Fitting a nanobody to a winged helix-turn-helix domain

How does a binder hold a surface of loops and strands, where nonpolar side chains lie among charges and exposed backbone? Burying the nonpolar parts pays, but each polar group stripped of water needs a new partner. That was the problem posed to a nanobody by this target, a winged helix-turn-helix domain-containing protein from Alphaproteobacteria.

The target sequence was: MLRRQESDYSRRKRVGVTYRFGGWKLRTKTRELHSPRGEAVRLTKVEHALLVAFLDKPQIPLAREHLLQSTRIHEDIFDRSIDVQILRLRKKLELDASSPRMILTQRGRGYVFALPVERD

The starting nanobody was: QVQLQESGGGLVQAGGSLRLSCTVSGRTEDVYPMGWFRQAAGKGREFVAAMNSYIGLTYHTDSVKGRFTISKDSAKNTMYLQMNSLKPEDTAVYYCAHLRQLAPRLSESNVLNWGQGTQVTVSS

Predicted structure:
């Protein structure tokens, strides 16, 4: 029997994935992010890569190096750049970026996405 | 794989208190959502409480809210369920559970791995 199994990673690249979290919706193929009210929110390539990294591993702390690696195919980023990119992402997702409820700082370990995530 | 061992069950009078322990082996650094379920005679397993200390979230089912407290000792890899003001209807086998993620509604379908269970009996 000829067996072909498409990995989750390969399928995700080919057809895209839809993530749902806290009333938000992200379609990775088109990079379309919609708020709970249905408003379209634009993401840079780096912001999109960071968000996907969080949505792939919700409720688990992600180290700054892991986040850096997730963005490497888009541009060169140093450790200081990751913190800036997290702030920019928080400004687009959080009601108050200075009091985040979705992307939490884990001192000494990096950042964690607090909400449960559903994916297709 | 995570292995779970419950302890601390027993017989207690109504109004009394009991603390259950769940020791986690096979992991020393990772925190997964962990929780407690219970099964009364002739019934399915129902959610009691759950937590993830990395995100500071806990959930308790309504019937135990204010009476039961879930907590964790990371140094001992042990999760606790402090049960106060116990009632006869709390009588059940209590199971420690490893969960896929915390969500507003938790059921058996969210459980990746179970402990063996510990009996709690509350007499009137």
């Amino acid at each position: 029997m000829l067996r072909r199994q498409e990995s989750d990673y390969s399928r995700r690249k080919r057809v895209g994935v839809t993530y749902r979290f806290g009333g938000w919706k992200l379609r990775t193929k088109t990079r379309e992010l919609h708020s709970p009210r249905g408003e379209a929110v634009r993401l840079t390539k780096v912001e999109h890569a960071l968000l996907v990294a969080f949505l792939d591993k919700p409720q688990i702390p992600l180290a700054r190096e892991h986040l850096l690696q997730s963005t490497r195919i888009h541009e060169d980023i140093f450790d200081r750049s990751i913190d800036v990119q997290i702030l920019r992402l928080r400004k687009k997702l959080e009601l108050d970026a200075s009091s985040p409820r979705m992307i939490l700082t884990q001192r000494g370990r990096g950042y964690v996405f607090a909400l449960p995530v559903e994916r297709d | 794989q995570v292995q779970l061992q419950e302890s601390g069950g027993g017989l207690v009078q109504a109004g009394g208190s009991l603390r259950l322990s769940c020791t986690v082996s096979g992991r020393t650094e990772d925190v997964y959502p962990m929780g407690w379920f219970r099964q009364a005679a002739g019934k399915g397993r129902e959610f009691v409480a759950a937590m993830n200390s990395y995100i500071g979230l806990t959930y308790h089912t309504d019937s135990v809210k204010g009476r039961f407290t879930i907590s964790k000792d990371s140094a001992k890899n042990t999760m606790y369920l402090q049960m106060n003001s116990l009632k006869p209807e709390d009588t059940a086998v209590y199971y420690c559970a490893h969960l896929r993620q915390l969500a507003p509604r938790l059921s058996e379908s969210n459980v990746l791995n179970w402990g063996q269970g510990t009996q709690v009996t509350v007499s009137s």

Every structure and every verdict on binding here came from computation rather than experiment. Residues are numbered sequentially along each chain, not by an antibody scheme. All mutations were in the nanobody's binding loops, CDR1 to CDR3, and each mutant was compared with the baseline, the best design up to that point.

When Asn52Ser/Gln101Leu was assessed, the binder was predicted to underperform the starting design. The mutations shortened a polar side chain in CDR2 and replaced an amide with a hydrocarbon in CDR3. Neither design could be placed reliably on the target, so no contact explained the loss.

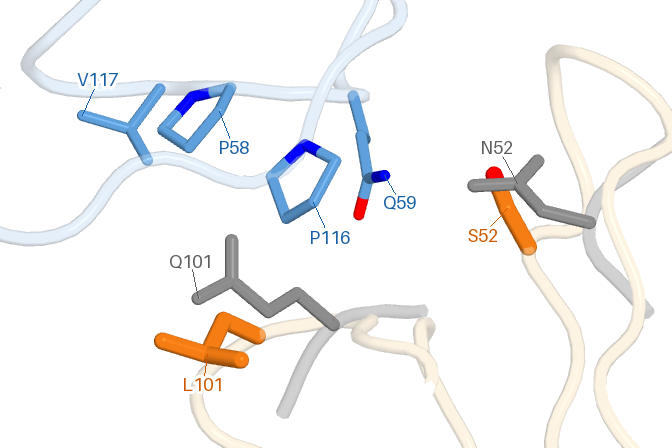
Asn52Ser/Gln101Leu, with old side chains in gray, new ones in orange, and target Pro58, Gln59, Pro116 and Val117 in blue. Each close-up shows one of several predicted models, with close polar atoms joined by dashes; the text counts only contacts that most of the models share.

Once Leu57Asn/Leu102Asn was made, the modelled interaction was undermined. Leucines in CDR2 and CDR3 became polar amides of similar size. The binding geometry remained uncertain, leaving the cause open, and the starting design stayed as the baseline.

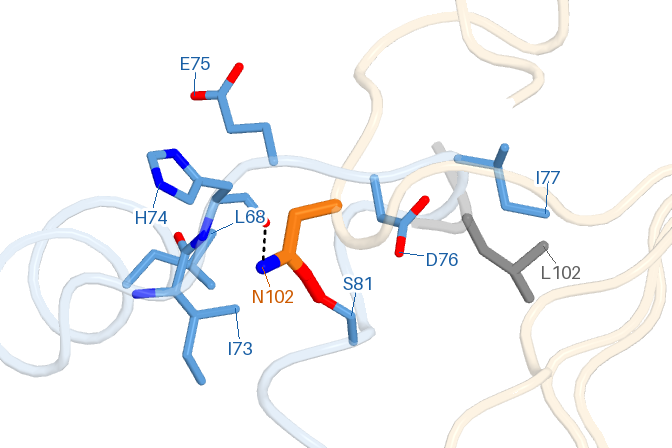
Leu102Asn near target Leu68, Ile73, His74 and Ile77, with the old binder laid onto the mutant's pose.

Arg105Asn had a large predicted consequence for complex formation: a gain. The nanobody now took up a defined position, yet its new CDR3 asparagine made no persistent target contact. Removing a long, positive side chain may have altered the loop or eased the approach to a basic target, but the contacts did not establish why. This mutant became the baseline.

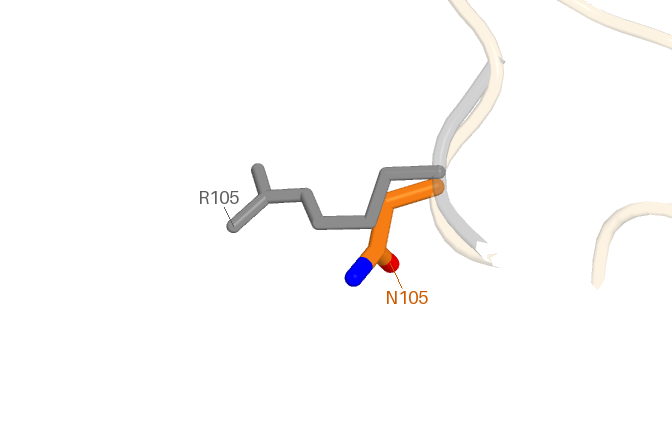
Arg105Asn, with no target residue near enough to be drawn.

Tyr32Thr probably impaired binding, by the computed comparison. Neither the ring nor the smaller threonine at this CDR1 position held on to the target. The binder's Tyr54 even gained packing against target Arg109, so the contacts did not account for the decline, and the mutation was dropped.

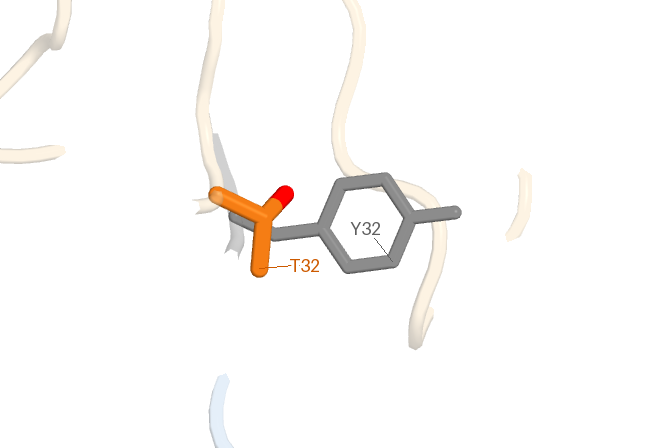
Tyr32Thr, with no target residue within drawing distance.

On assessment, Tyr54Trp/Ile55Glu was predicted to fall far short of the baseline. In CDR2, Tyr54 had rested on target Pro61 and hydrogen-bonded through its backbone to target Gln106, while Ile55 lay against the target's Gln59, Val112 and Ala114. The mutant had no reliable placement. A charge in that largely nonpolar patch was plausibly costly, though the bulkier ring could also have been responsible.

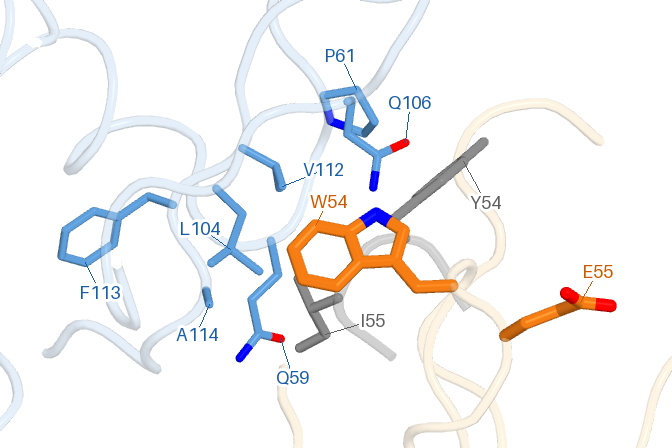
Tyr54Trp/Ile55Glu laid onto the earlier pose, near target Gln59, Pro61, Gln106, Val112 and Ala114.

With Tyr54Ile alone, the predicted interaction was severely undermined. Tyrosine's contacts with target Pro61 and Gln106 gave way to an uncertain arrangement. Aromatic faces often stack well on proline rings, and the result suggested that a branched hydrocarbon could not substitute simply by being hydrophobic.

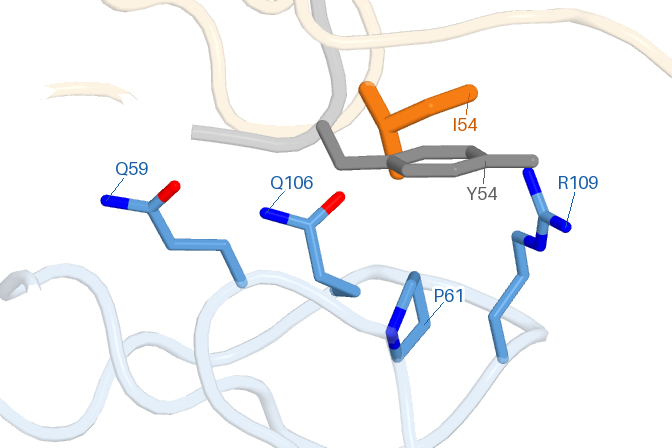
Tyr54Ile beside target Gln59, Pro61, Gln106 and Arg109.

For Tyr54Leu/Glu108Leu, the computed consequence was a large loss, and the complex was no longer well defined. Glu108 in CDR3 had made no lasting contact, so suspicion fell on removing the ring from target Pro61, although losing the negative charge might also have mattered.

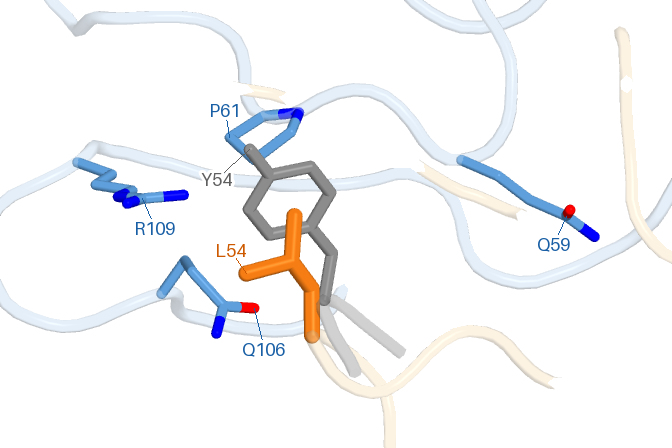
Tyr54Leu with target Gln59, Pro61, Gln106 and Arg109.

Pro33Glu/Gln101Thr was expected to impair binding greatly. Pro33 in CDR1 had only grazed target Gln59, whereas Gln101 had lain against target Pro116 and hydrogen-bonded to the backbone of target Val117. The mutant found no dependable position. Threonine may have been too short to reach that backbone, but its effect could not be separated from replacing a rigid proline with an acid.

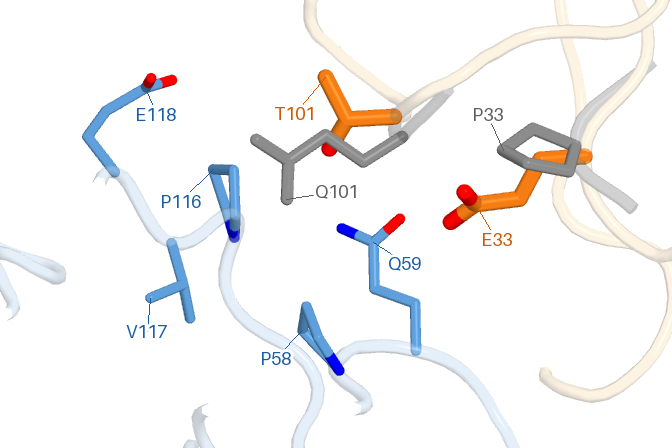
Pro33Glu/Gln101Thr laid onto the earlier pose, near target Pro58, Gln59, Pro116 and Val117.

Tyr54Glu/Ala103Phe was assessed, and in the prediction it badly underperformed the baseline. A carboxylate replaced the ring on target Pro61, and a bulky ring replaced the CDR3 methyl group that had touched target Pro116. Either change could have disturbed the fit, and no trustworthy pose emerged. The baseline still carried only Arg105Asn.

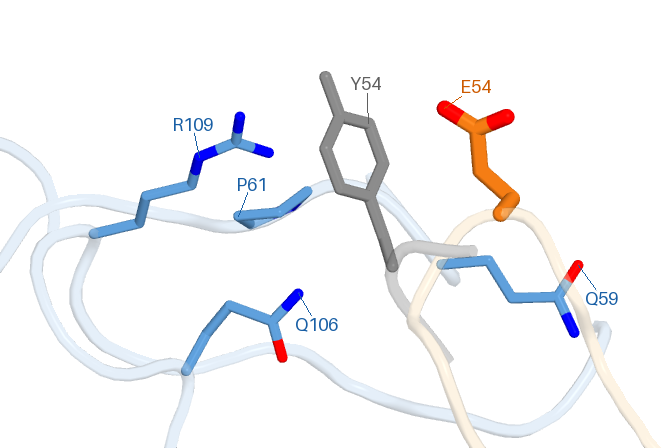
Tyr54Glu alongside target Gln59, Pro61, Gln106 and Arg109.

Once Tyr32Val/Pro33Thr was made, the modelled interaction was strengthened. Val32 settled against target Ile60, a natural pairing of branched hydrocarbons, where tyrosine had made no stable contact. Thr33, like the proline, merely brushed target Gln59. The binder's Tyr54 also gained packing against target Gln106 and Arg109, suggesting that the changed CDR1 let CDR2 sit more snugly. Neither mutation could be credited alone, and both were carried forward.

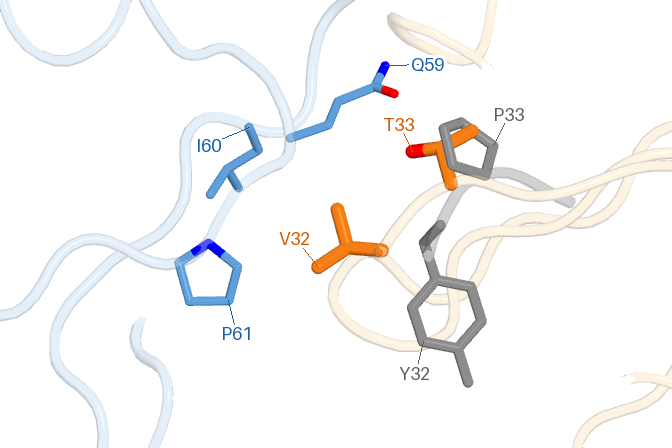
Tyr32Val/Pro33Thr next to target Gln59, Ile60 and Pro61.

The predicted effect of Tyr54Arg on complex formation was a heavy loss. In the new baseline, tyrosine nestled among the target's Pro61, Gln106 and Arg109, hydrogen-bonding to Arg109 and, through its own backbone, to Gln106. With arginine the placement became uncertain, plausibly because the ring was gone and a positive charge would now face another.

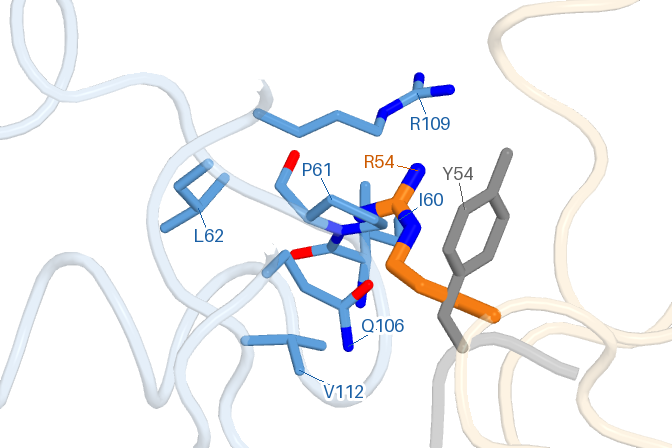
Tyr54Arg laid onto the earlier pose, among target Pro61, Gln106, Arg109 and Val112.

Asn52Thr probably weakened binding, according to the calculation. Asparagine had hydrogen-bonded to the backbone of target Gln59, a residue that threonine only skimmed. The binder's Gln101 picked up packing against target Pro58, but this apparently did not repay the lost bond, and Asn52 was kept.

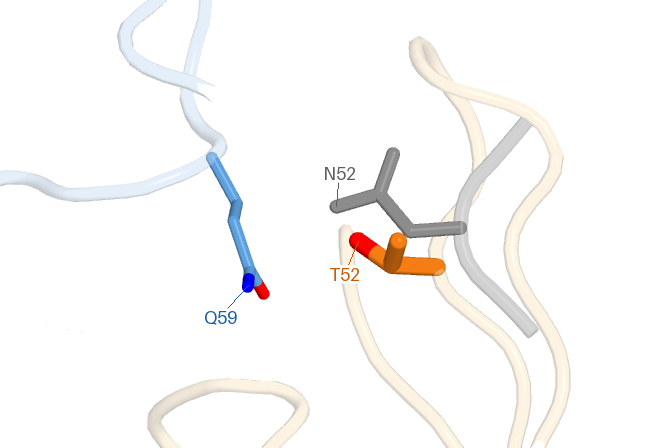
Asn52Thr beside target Gln59.

When Asn52Phe/Leu102Ala was assessed, its predicted binding lay far below the baseline's. Both original residues had hydrogen-bonded with target Gln59, Leu102 through its backbone, and the mutant could not be positioned with confidence. Alanine retains those backbone groups, while phenylalanine adds bulk and lacks an amide. That made position 52 the likelier cause, without clearing position 102.

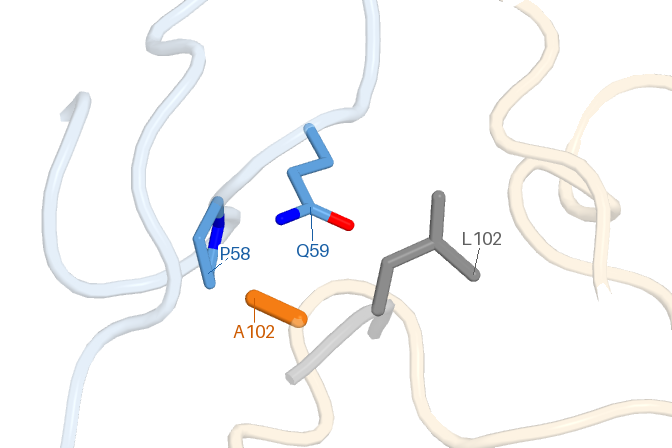
Leu102Ala laid onto the earlier pose, near target Pro58 and Gln59.

With Val32Asn/Arg100His in place, the computed interaction was sharply undermined. Asn32 still lay against target Ile60, while histidine in CDR3 lost arginine's glancing contact with target Pro58. An amide may be a poor partner for isoleucine, but such modest contact changes did not fully explain so large a drop.

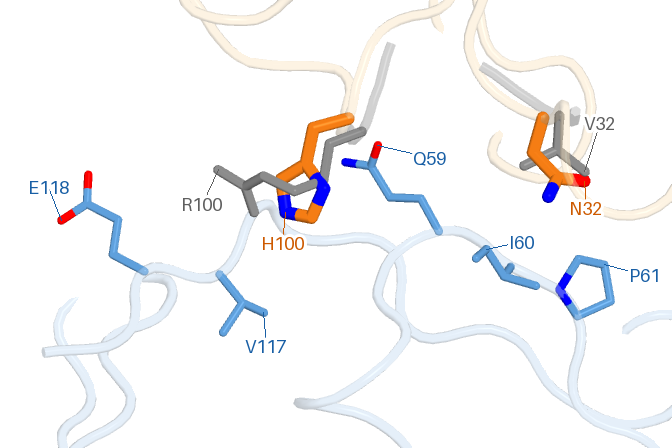
Val32Asn/Arg100His with target Gln59, Ile60, Pro61, Val117 and Glu118.

For Val32Thr/Ala103Glu, the predicted consequence was a gain. Threonine, shaped like valine but bearing a hydroxyl, stayed against target Ile60 and added a hydrogen bond to the backbone of target Gln59. Glu103 leaned on target Pro116 as alanine had. Elsewhere, the binder's Asp30 gained a salt bridge to target Lys57 and packing against Ile60.

Threonine at position 32 had fared worse when it replaced tyrosine beside Pro33. Its value may therefore have depended on its neighbours, or Glu103 may have supplied the benefit. The pair entered the baseline together.

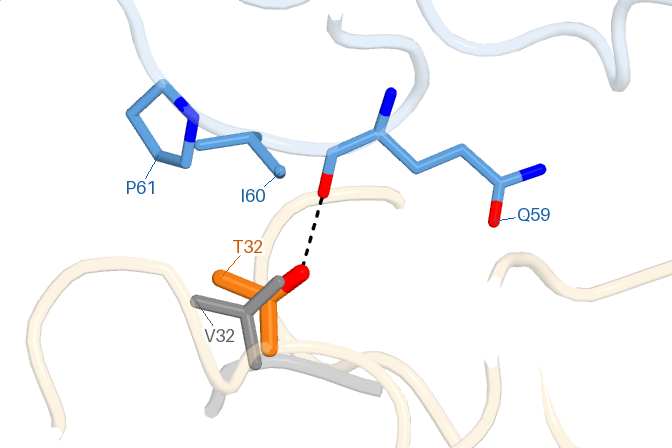
Val32Thr near target Gln59, Ile60 and Pro61.

Asp30Leu/Tyr54Pro was expected to impair binding severely. Leucine gave up the salt bridge to target Lys57 and scarcely reached target Ile60. Proline kept the contact with target Pro61 and the backbone hydrogen bond to target Gln106, but lost the packing against Gln106 and all contact with target Arg109. Losses in both loops probably contributed.

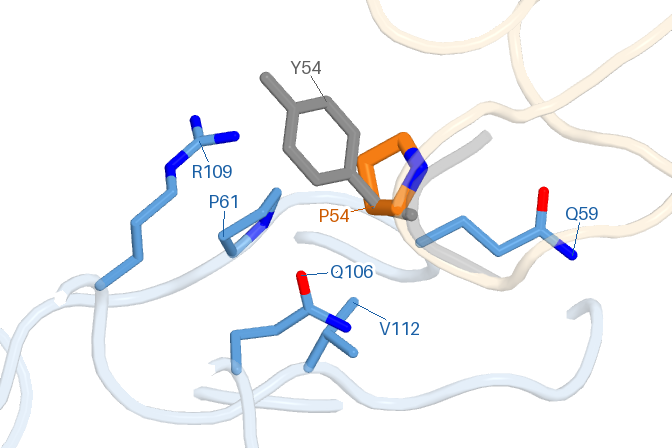
Tyr54Pro among target Gln59, Pro61, Gln106, Arg109 and Val112.

Assessed against the same baseline, Ile55Val/Gln101Asp was predicted to perform far worse, and it had no settled pose. Valine offered less hydrocarbon to the target's Gln59, Val112 and Ala114. Aspartate, shorter than glutamine and unable to donate a side-chain hydrogen bond, may have been a poor match for target Pro116 and the Val117 backbone. The two effects were not separated.

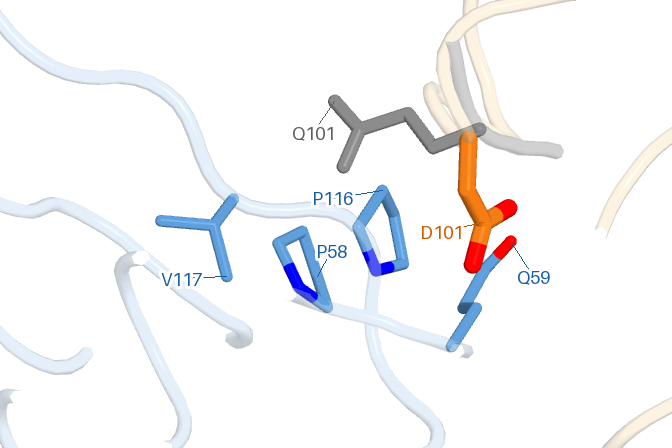
Gln101Asp laid onto the earlier pose, near target Pro58, Gln59, Pro116 and Val117.

The best design overall carried Tyr32Thr/Pro33Thr/Ala103Glu/Arg105Asn. It had a confidently modelled interface and was predicted to bind far better than the start.

Its sequence was: QVQLQESGGGLVQAGGSLRLSCTVSGRTEDVTTMGWFRQAAGKGREFVAAMNSYIGLTYHTDSVKGRFTISKDSAKNTMYLQMNSLKPEDTAVYYCAHLRQLEPNLSESNVLNWGQGTQVTVSS

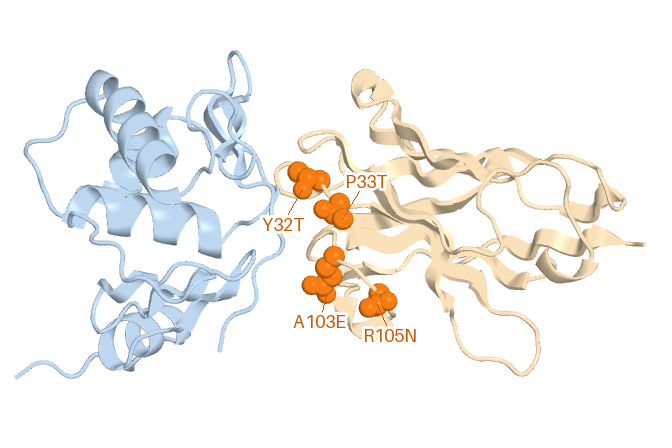
The whole final complex, with the target in pale blue, the binder in pale orange, and side chains that differ from the start as orange spheres.

So what did this target want from a binder? Along its loop from Lys57 to Pro61, the predictions favored close packing combined with hydrogen bonds. In CDR1, that meant an acid at position 30 facing target Lys57, and a small branched residue at 32 against target Ile60, accompanied by Thr33. Target Gln59 was a hub, bonding through its backbone to the binder's Thr32 and Asn52, and also to the backbone of the binder's Leu102.

In CDR2, the predictions favored tyrosine at 54, whose ring and hydroxyl suited the target's Pro61, Gln106 and Arg109, and isoleucine at 55 against target Val112 and Ala114. In CDR3, they favored glutamine at 101 reaching the target's Val117 backbone, accepted alanine or glutamate at 103 against target Pro116, and strongly preferred asparagine to arginine at 105, even without a direct contact.

The clearest things to avoid, since single mutations isolated them, were isoleucine or arginine at binder position 54, threonine at 52 and arginine at 105. With less certainty, because the mutations came in pairs, the predictions also argued against removing the acid at 30, adding bulk at 52, placing a ring at 103, and shortening or charging the side chains at 55 and 101.